A minibinder against dTDP-4-dehydrorhamnose 3,5-epimerase

The target is dTDP-4-dehydrorhamnose 3,5-epimerase from Actinomycetes: MRIEETTIPGAFLIEPDHISDDRGVFYESMRSDELERAGGITFQPLQINYSVSRRHTLRGIHSVSSPPGQAKYVTCVRGVLRDILVDLRVGSPTFGRHQVNELDAASGRSVYVPEGVGHGFLALTDDSCICYVVSSTYVPGTQIDINPLDPDLDLPWDCAGTPLISDKDAKAPTLAEALAAGTLSDFDAA

The starting design is a minibinder of 64 residues: SEEEELIEKMKEELIKAMKLAIKNRDDHKYRRKAFNLWNDYIRENPKGVFNKEVKELATRVYLE

Predicted starting complex, target first:
């Protein structure tokens, strides 16, 4: 598998090697030994979540404050997703920058999302299924939500129609509002 | 030092832009410029997020 750091420090794109024959395709989706070797990542999986979404469903931008924080290993297992990371770590050299990835079941491409980096996606196909392997379970009061349609971020969702967004995500603060309110996590440069 | 002088200049430009955004609340261009300068300042000076004057102005620009 090929593992490459994105422009956002500590975030990685993972491309599996496909083995094909007349029956179909096999690939290794996640290898914790490869994450440690290639990226120095000590990833502790604690919970696995799936979501199934209608085409044009937009979820995000979500992060978890530290403690406990939350790292994520994100894979599309059915359909096609436009995946966007936003660096929400105050003081990061890439604070407020984003990374766009296409995740699809055919490629098996995955994204490693470090603690403090925001994650969201747009479902490009009906019945799109995303798998999250996460490093922490739910802790009340730790959710960080940023409006995915924040005009200052201007994230390149490029939705072909009207996105389907939860009330919570649609009412989430802009990045500027969250920064001014002091609700974001600090970047640990040490 | 040259780094300290650069950071001080960035802070001065940010404060000026935040004051303009307060003066021109109905024009989104001023809020966007202030936010872009704030991001630049924070990327070069992470401790600057706790600067008292910047924090007070940011509250007035973004939280009212």

The site on the target brings together a loop and strand from Val90 to Arg97, an acidic loop bearing Asp152 and Asp154, and an alanine-rich helix from Leu175 to Ala181. The binder meets it mainly with its second helix, joined by its third and fourth. All structures and changes in binding described here come from prediction, with no measurement behind them. Each round is compared with the baseline, the best design up to that point.

The first round changes binder Ile42 to Val, and the edit is predicted to be tolerated. This second-helix side chain leaves target Leu179 and settles against Val90 and Phe95. One nonpolar contact seems to serve about as well as another, and the starting design remains the baseline.

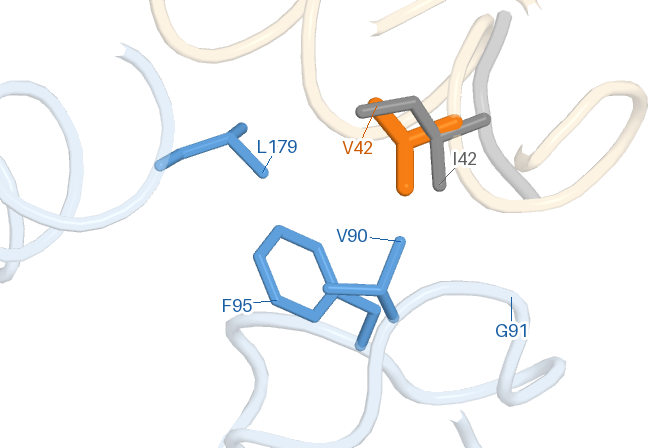
Ile42 to Val, with the old side chain in gray, the new one in orange, and target Val90, Gly91, Phe95 and Leu179 in blue. In every panel, a dashed line is a polar contact in that particular model; the description keeps to bonds found in a majority of the models.

In the second round, binder Trp38 to Phe lowers predicted affinity. The tryptophan, also on the second helix, lies against target Leu179 and Ala180. The variant cannot be placed reliably, so its contacts offer no explanation, and it is set aside.

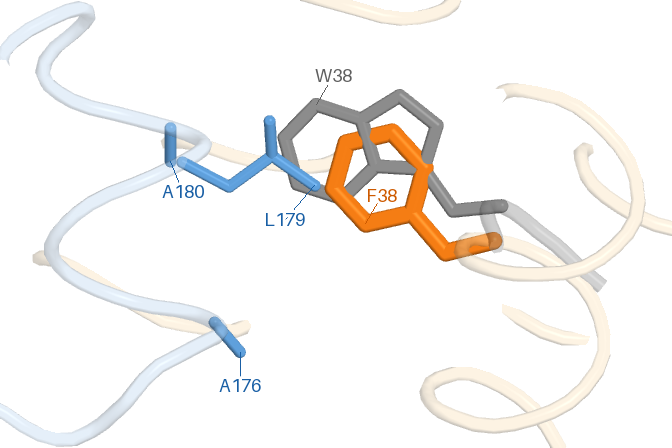
Trp38 to Phe, beside target Ala176, Leu179 and Ala180.

The third round combines Trp38 to Phe, Asn39 to Val and Tyr62 to Phe in the binder, leaving predicted binding about the same. Phe38 keeps target Leu179 but loses Ala180, Val39 still meets target Phe95, and Phe62, on the fourth helix, retains target Ala176 and Glu177. Binder Arg32 gains a salt bridge to target Asp154, while binder Arg43 stops leaning on Phe95. Gains may offset losses, but the edits cannot be separated, and none is kept.

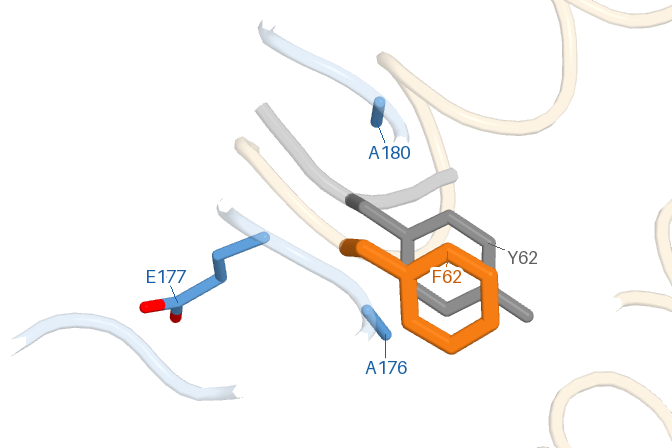
Tyr62 to Phe, beside target Ala176, Glu177 and Ala180.

With binder Asn39 to Ile in the fourth round, the modelled interaction gets much stronger. Both side chains reach from the second helix to target Phe95, but a branched hydrocarbon probably suits that ring better than an amide, which is costly to remove from water. Neighbouring binder Trp38 also gains contact with target Ala176. This design becomes the baseline.

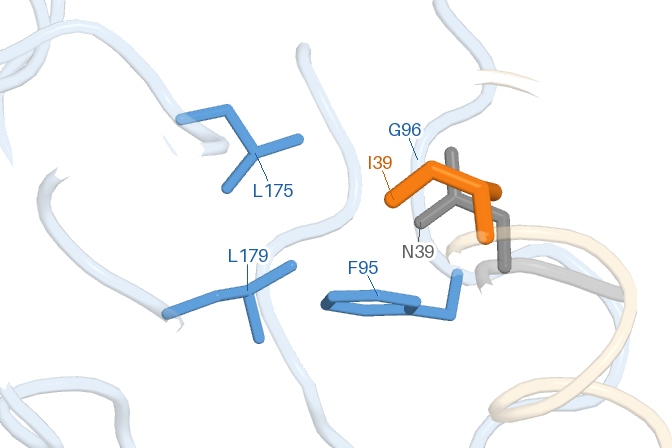
Asn39 to Ile, with target Phe95, Gly96, Leu175 and Leu179.

The fifth round makes Trp38 to Phe in this new baseline and comes out behind in the prediction. Tryptophan spans target Ala176, Leu179 and Ala180, whereas phenylalanine reaches only Leu179, and binder Val49 loses target Val90. The smaller ring apparently covers too little of the shallow alanine surface, so Trp38 stays.

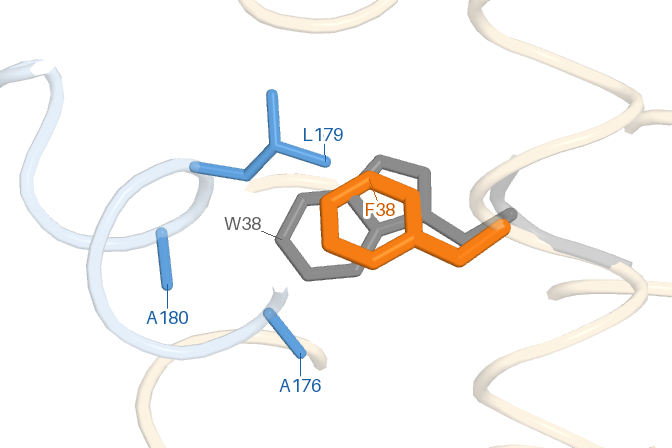
Trp38 to Phe, facing target Ala176, Leu179 and Ala180.

Binder Arg32 to Met, in the sixth round, is predicted to be damaging. In the baseline this second-helix arginine forms a salt bridge with target Asp154. Methionine only grazes target Pro151 and Asp152, and binder Ile42 parts from target Leu179. The acidic loop seems to prefer a positive partner, and the edit is dropped.

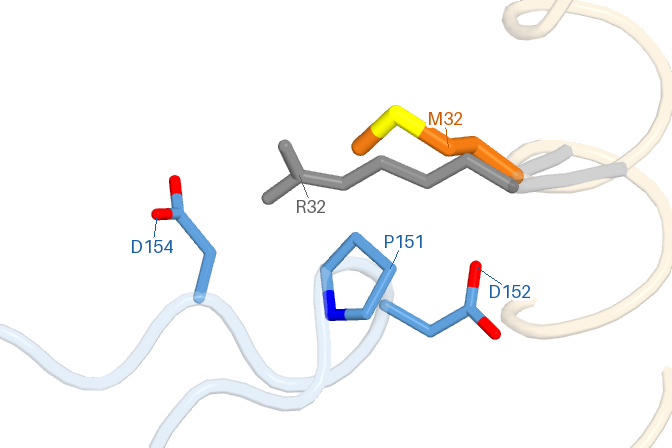
Arg32 to Met, near target Pro151, Asp152 and Asp154.

The seventh round changes binder His28 to Thr, Arg32 to Asn and Val49 to Asn, and predicted binding is weaker. Position 28 has no lasting target contact before or after. Asn32 gives up the Asp154 salt bridge and merely brushes target Asp152, while Asn49, on the third helix, puts a polar group against target Val90. Binder Trp38 also loses target Ala176. Either the missing charge or the polarity mismatch could be responsible, and the baseline stands.

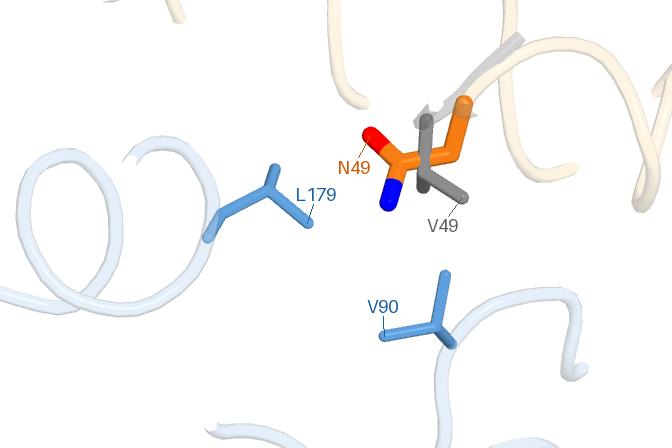
Val49 to Asn, with target Val90 and Leu179.

The eighth round changes binder His28 to Arg, Lys29 to Ser and Arg32 to Lys, and predicted affinity is higher. Positions 28 and 29 hold no persistent contact with the target in either design, and Lys32 preserves the salt bridge to target Asp154. The contacts do not explain the gain, and no single edit can be credited. All three join Ile39 in the new baseline.

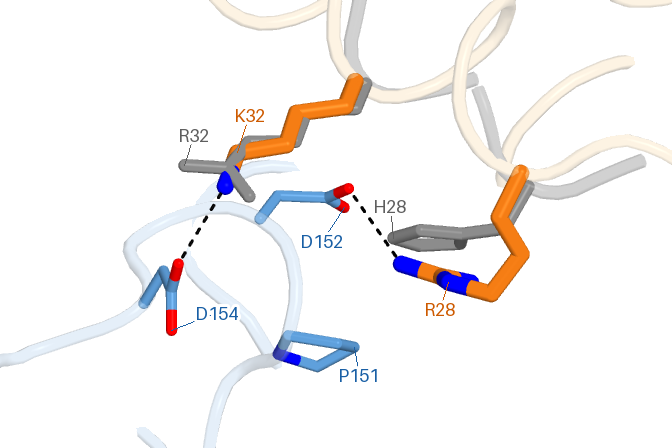
Arg32 to Lys and His28 to Arg, with target Pro151, Asp152 and Asp154.

When binder Trp38 to Phe returns in the ninth round, the modelled interaction gets weaker. The ring again keeps target Leu179 while losing Ala176 and Ala180, and binder Val49 leaves target Val90. Binder Lys32 trades its salt bridge for a hydrogen bond to the backbone of target Asp152. Reduced coverage of the helix remains a likely cause, and tryptophan is retained.

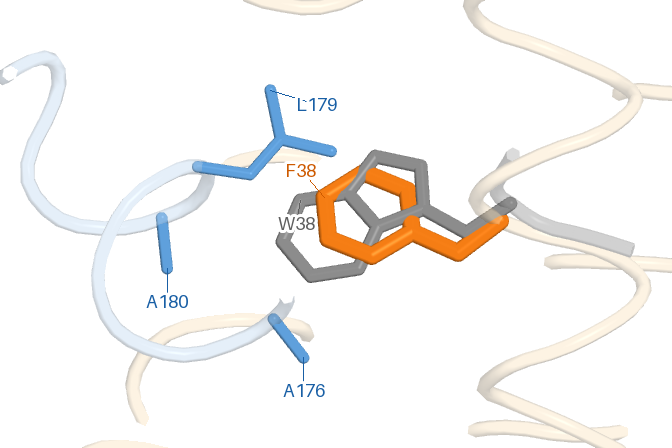
Trp38 to Phe, alongside target Ala176, Leu179 and Ala180.

The tenth round, with binder Arg28 to Tyr, Phe35 to Met and Phe50 to Met, comes out far behind in the prediction. Tyr28 gains a hydrogen bond to target Asp152, and position 50 remains without a stable target partner. On the second helix, Met35 keeps target Asp152, Leu175 and Ala176 but loses Leu153. The Lys32 salt bridge also disappears, as do the contacts of binder Trp38 with target Ala176 and of binder Ile39 with target Leu175. A flexible chain may support these neighbours less well than a rigid ring, though the edit at 35 is not isolated. The baseline is unchanged.

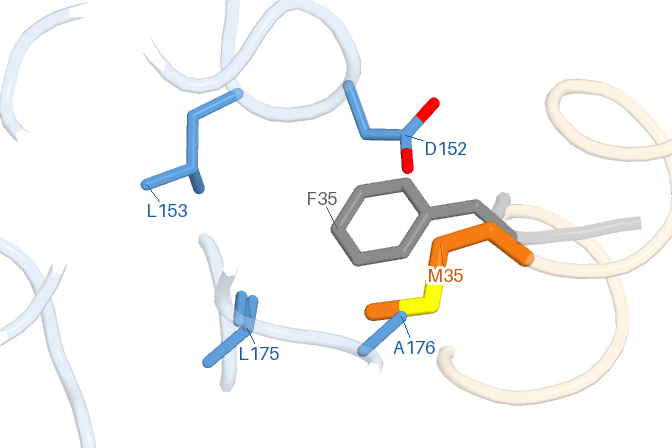
Phe35 to Met, among target Asp152, Leu153, Leu175 and Ala176.

In the eleventh round, binder Arg43 to Lys makes predicted affinity much lower. This second-helix arginine rests against target Pro93 and Arg97, despite the latter's like charge, and hydrogen bonds to the backbone of Phe95. Lysine keeps only Pro93. Binder Phe35, Ile39 and Ile42 lose target Leu153, Leu175 and Phe95 respectively, although binder Arg31 gains a salt bridge to target Glu177. Arginine's reach and flat, hydrogen-bonding tip appear to matter beyond its charge, and the edit is discarded.

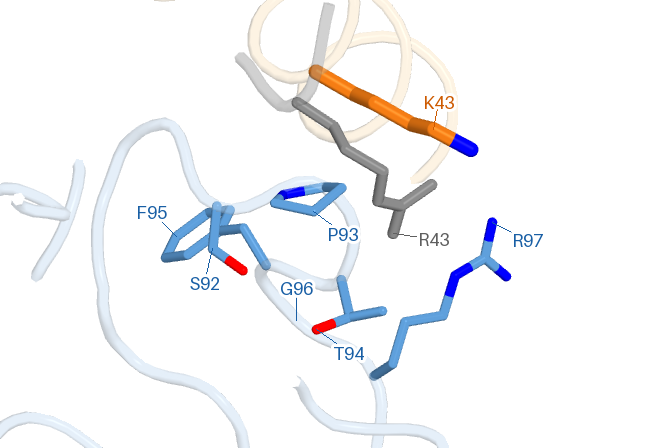
Arg43 to Lys, beside the target stretch from Ser92 to Arg97.

Binder Pro46 to Trp, in the twelfth round, is predicted to be very damaging. The proline sits on the third helix against target Gly91. Tryptophan keeps that contact and adds target Asp188, and binder Arg43 comes to lean on target Phe95, but binder Ile39 loses target Leu175. Added bulk or the loss of proline's rigidity may disturb the fit, though the contacts leave this open. Pro46 stays.

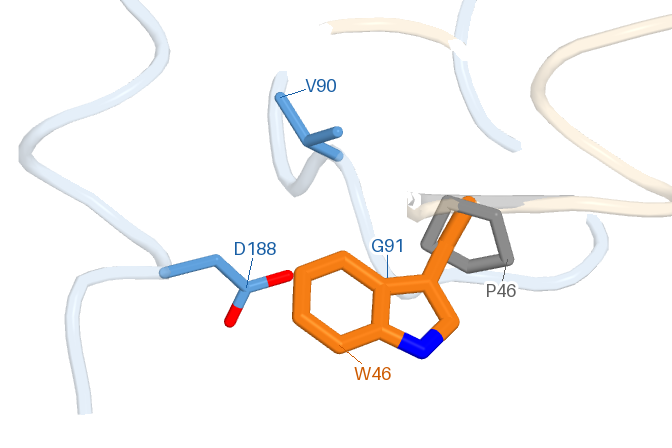
Pro46 to Trp, with target Val90, Gly91 and Asp188.

The thirteenth round changes binder Tyr62 to Phe alone, and predicted binding is much weaker. Either ring touches target Ala176, so the differences lie elsewhere. Binder Lys32 exchanges its salt bridge for a hydrogen bond to the target Asp152 backbone, and binder Val49 and Leu63 lose target Val90 and Ala181 respectively. No direct contact accounts for the hydroxyl's role, which may depend on context, since the third round's combination accommodated this edit. The tyrosine is kept.

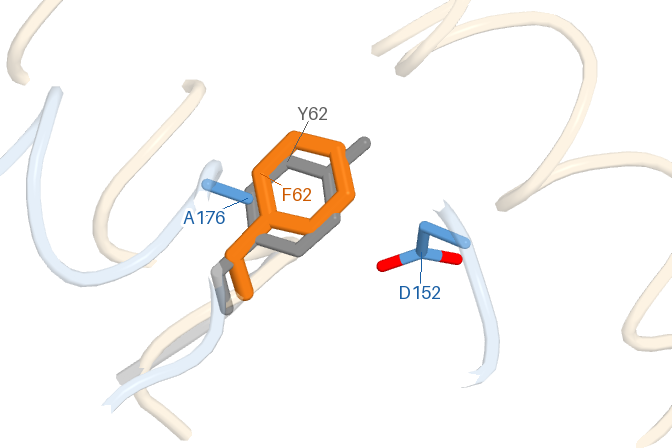
Tyr62 to Phe, with target Asp152 and Ala176.

With binder Trp38 to Asp in the fourteenth round, the modelled interaction gets far weaker. Aspartate loses target Ala176 and Ala180 and scarcely reaches Leu179. Binder Phe35, Ile39 and Leu63 shed contacts too, while Arg43 and Tyr62 pick up target Phe95 and Ala180 respectively. A short, charged side chain is presumably a poor match for this nonpolar patch, and the baseline holds.

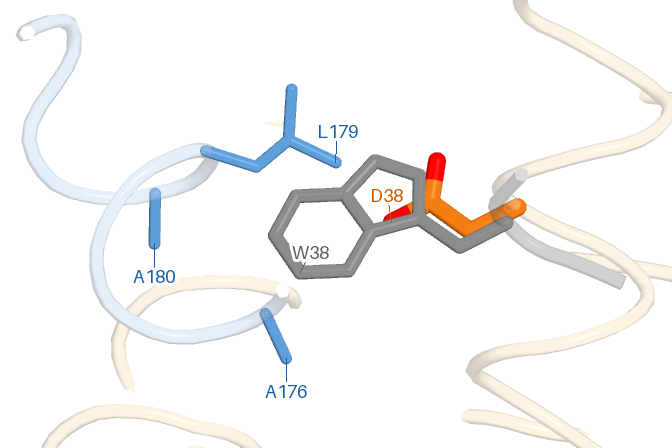
Trp38 to Asp, facing target Ala176, Leu179 and Ala180.

The fifteenth round changes binder Arg43 to Glu and comes out far behind in the prediction. Glu43 and binder Asp40 both form salt bridges with target Arg97, but the Pro93 contact and the hydrogen bond to the Phe95 backbone vanish, and binder Ile39 loses target Leu175. Taken with the lysine result, this suggests that arginine's fit against the loop outweighs charge complementarity. The edit is not adopted.

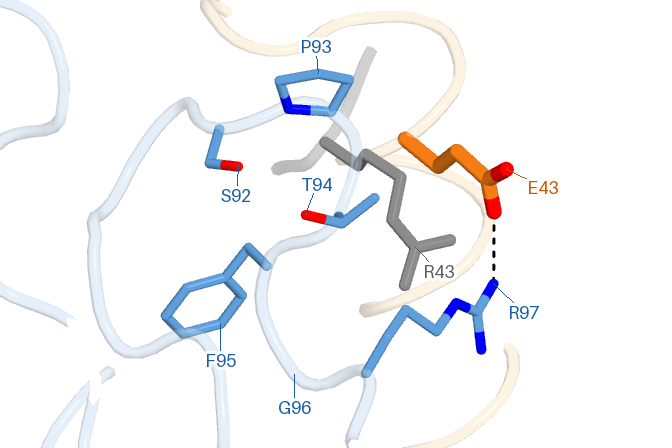
Arg43 to Glu, beside the target stretch from Ser92 to Arg97.

The best design is that of the eighth round, carrying His28 to Arg, Lys29 to Ser, Arg32 to Lys and Asn39 to Ile. Its predicted binding is much stronger than that of the start, and its interface is modelled with confidence.

Its sequence is: SEEEELIEKMKEELIKAMKLAIKNRDDRSYRKKAFNLWIDYIRENPKGVFNKEVKELATRVYLE

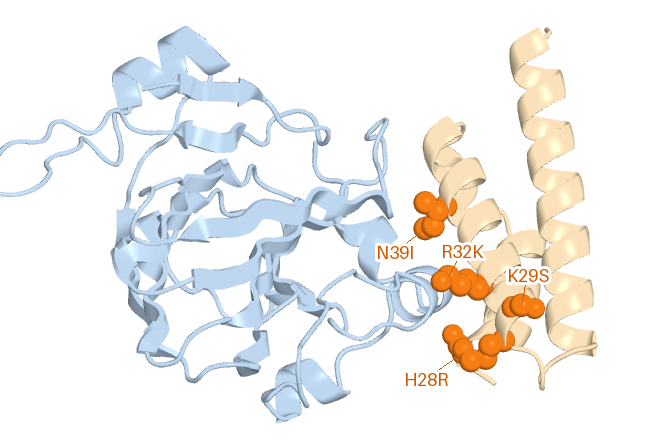
The final complex, with the target in pale blue, the binder in pale orange and the side chains that differ from the start as orange spheres.

Against this target, the predictions favor a nonpolar face on the binder's second helix, made of Phe35, Trp38, Ile39 and Ile42. The clearest preferences are isoleucine at 39, against target Phe95 and Leu175, and a broad tryptophan at 38, across target Ala176, Leu179 and Ala180. Position 42 also accepts valine in the starting design. On either side, they favor a positive residue at 32 for target Asp154 and specifically arginine at 43 for the target Phe95 backbone. Binder Pro46 and Val49 cover target Gly91 and Val90, while binder Tyr62 and Leu63 lie along the target helix. The predictions argue against a smaller or charged residue at 38, a neutral one at 32, lysine or glutamate at 43, tryptophan at 46, and removal of the Tyr62 hydroxyl on its own.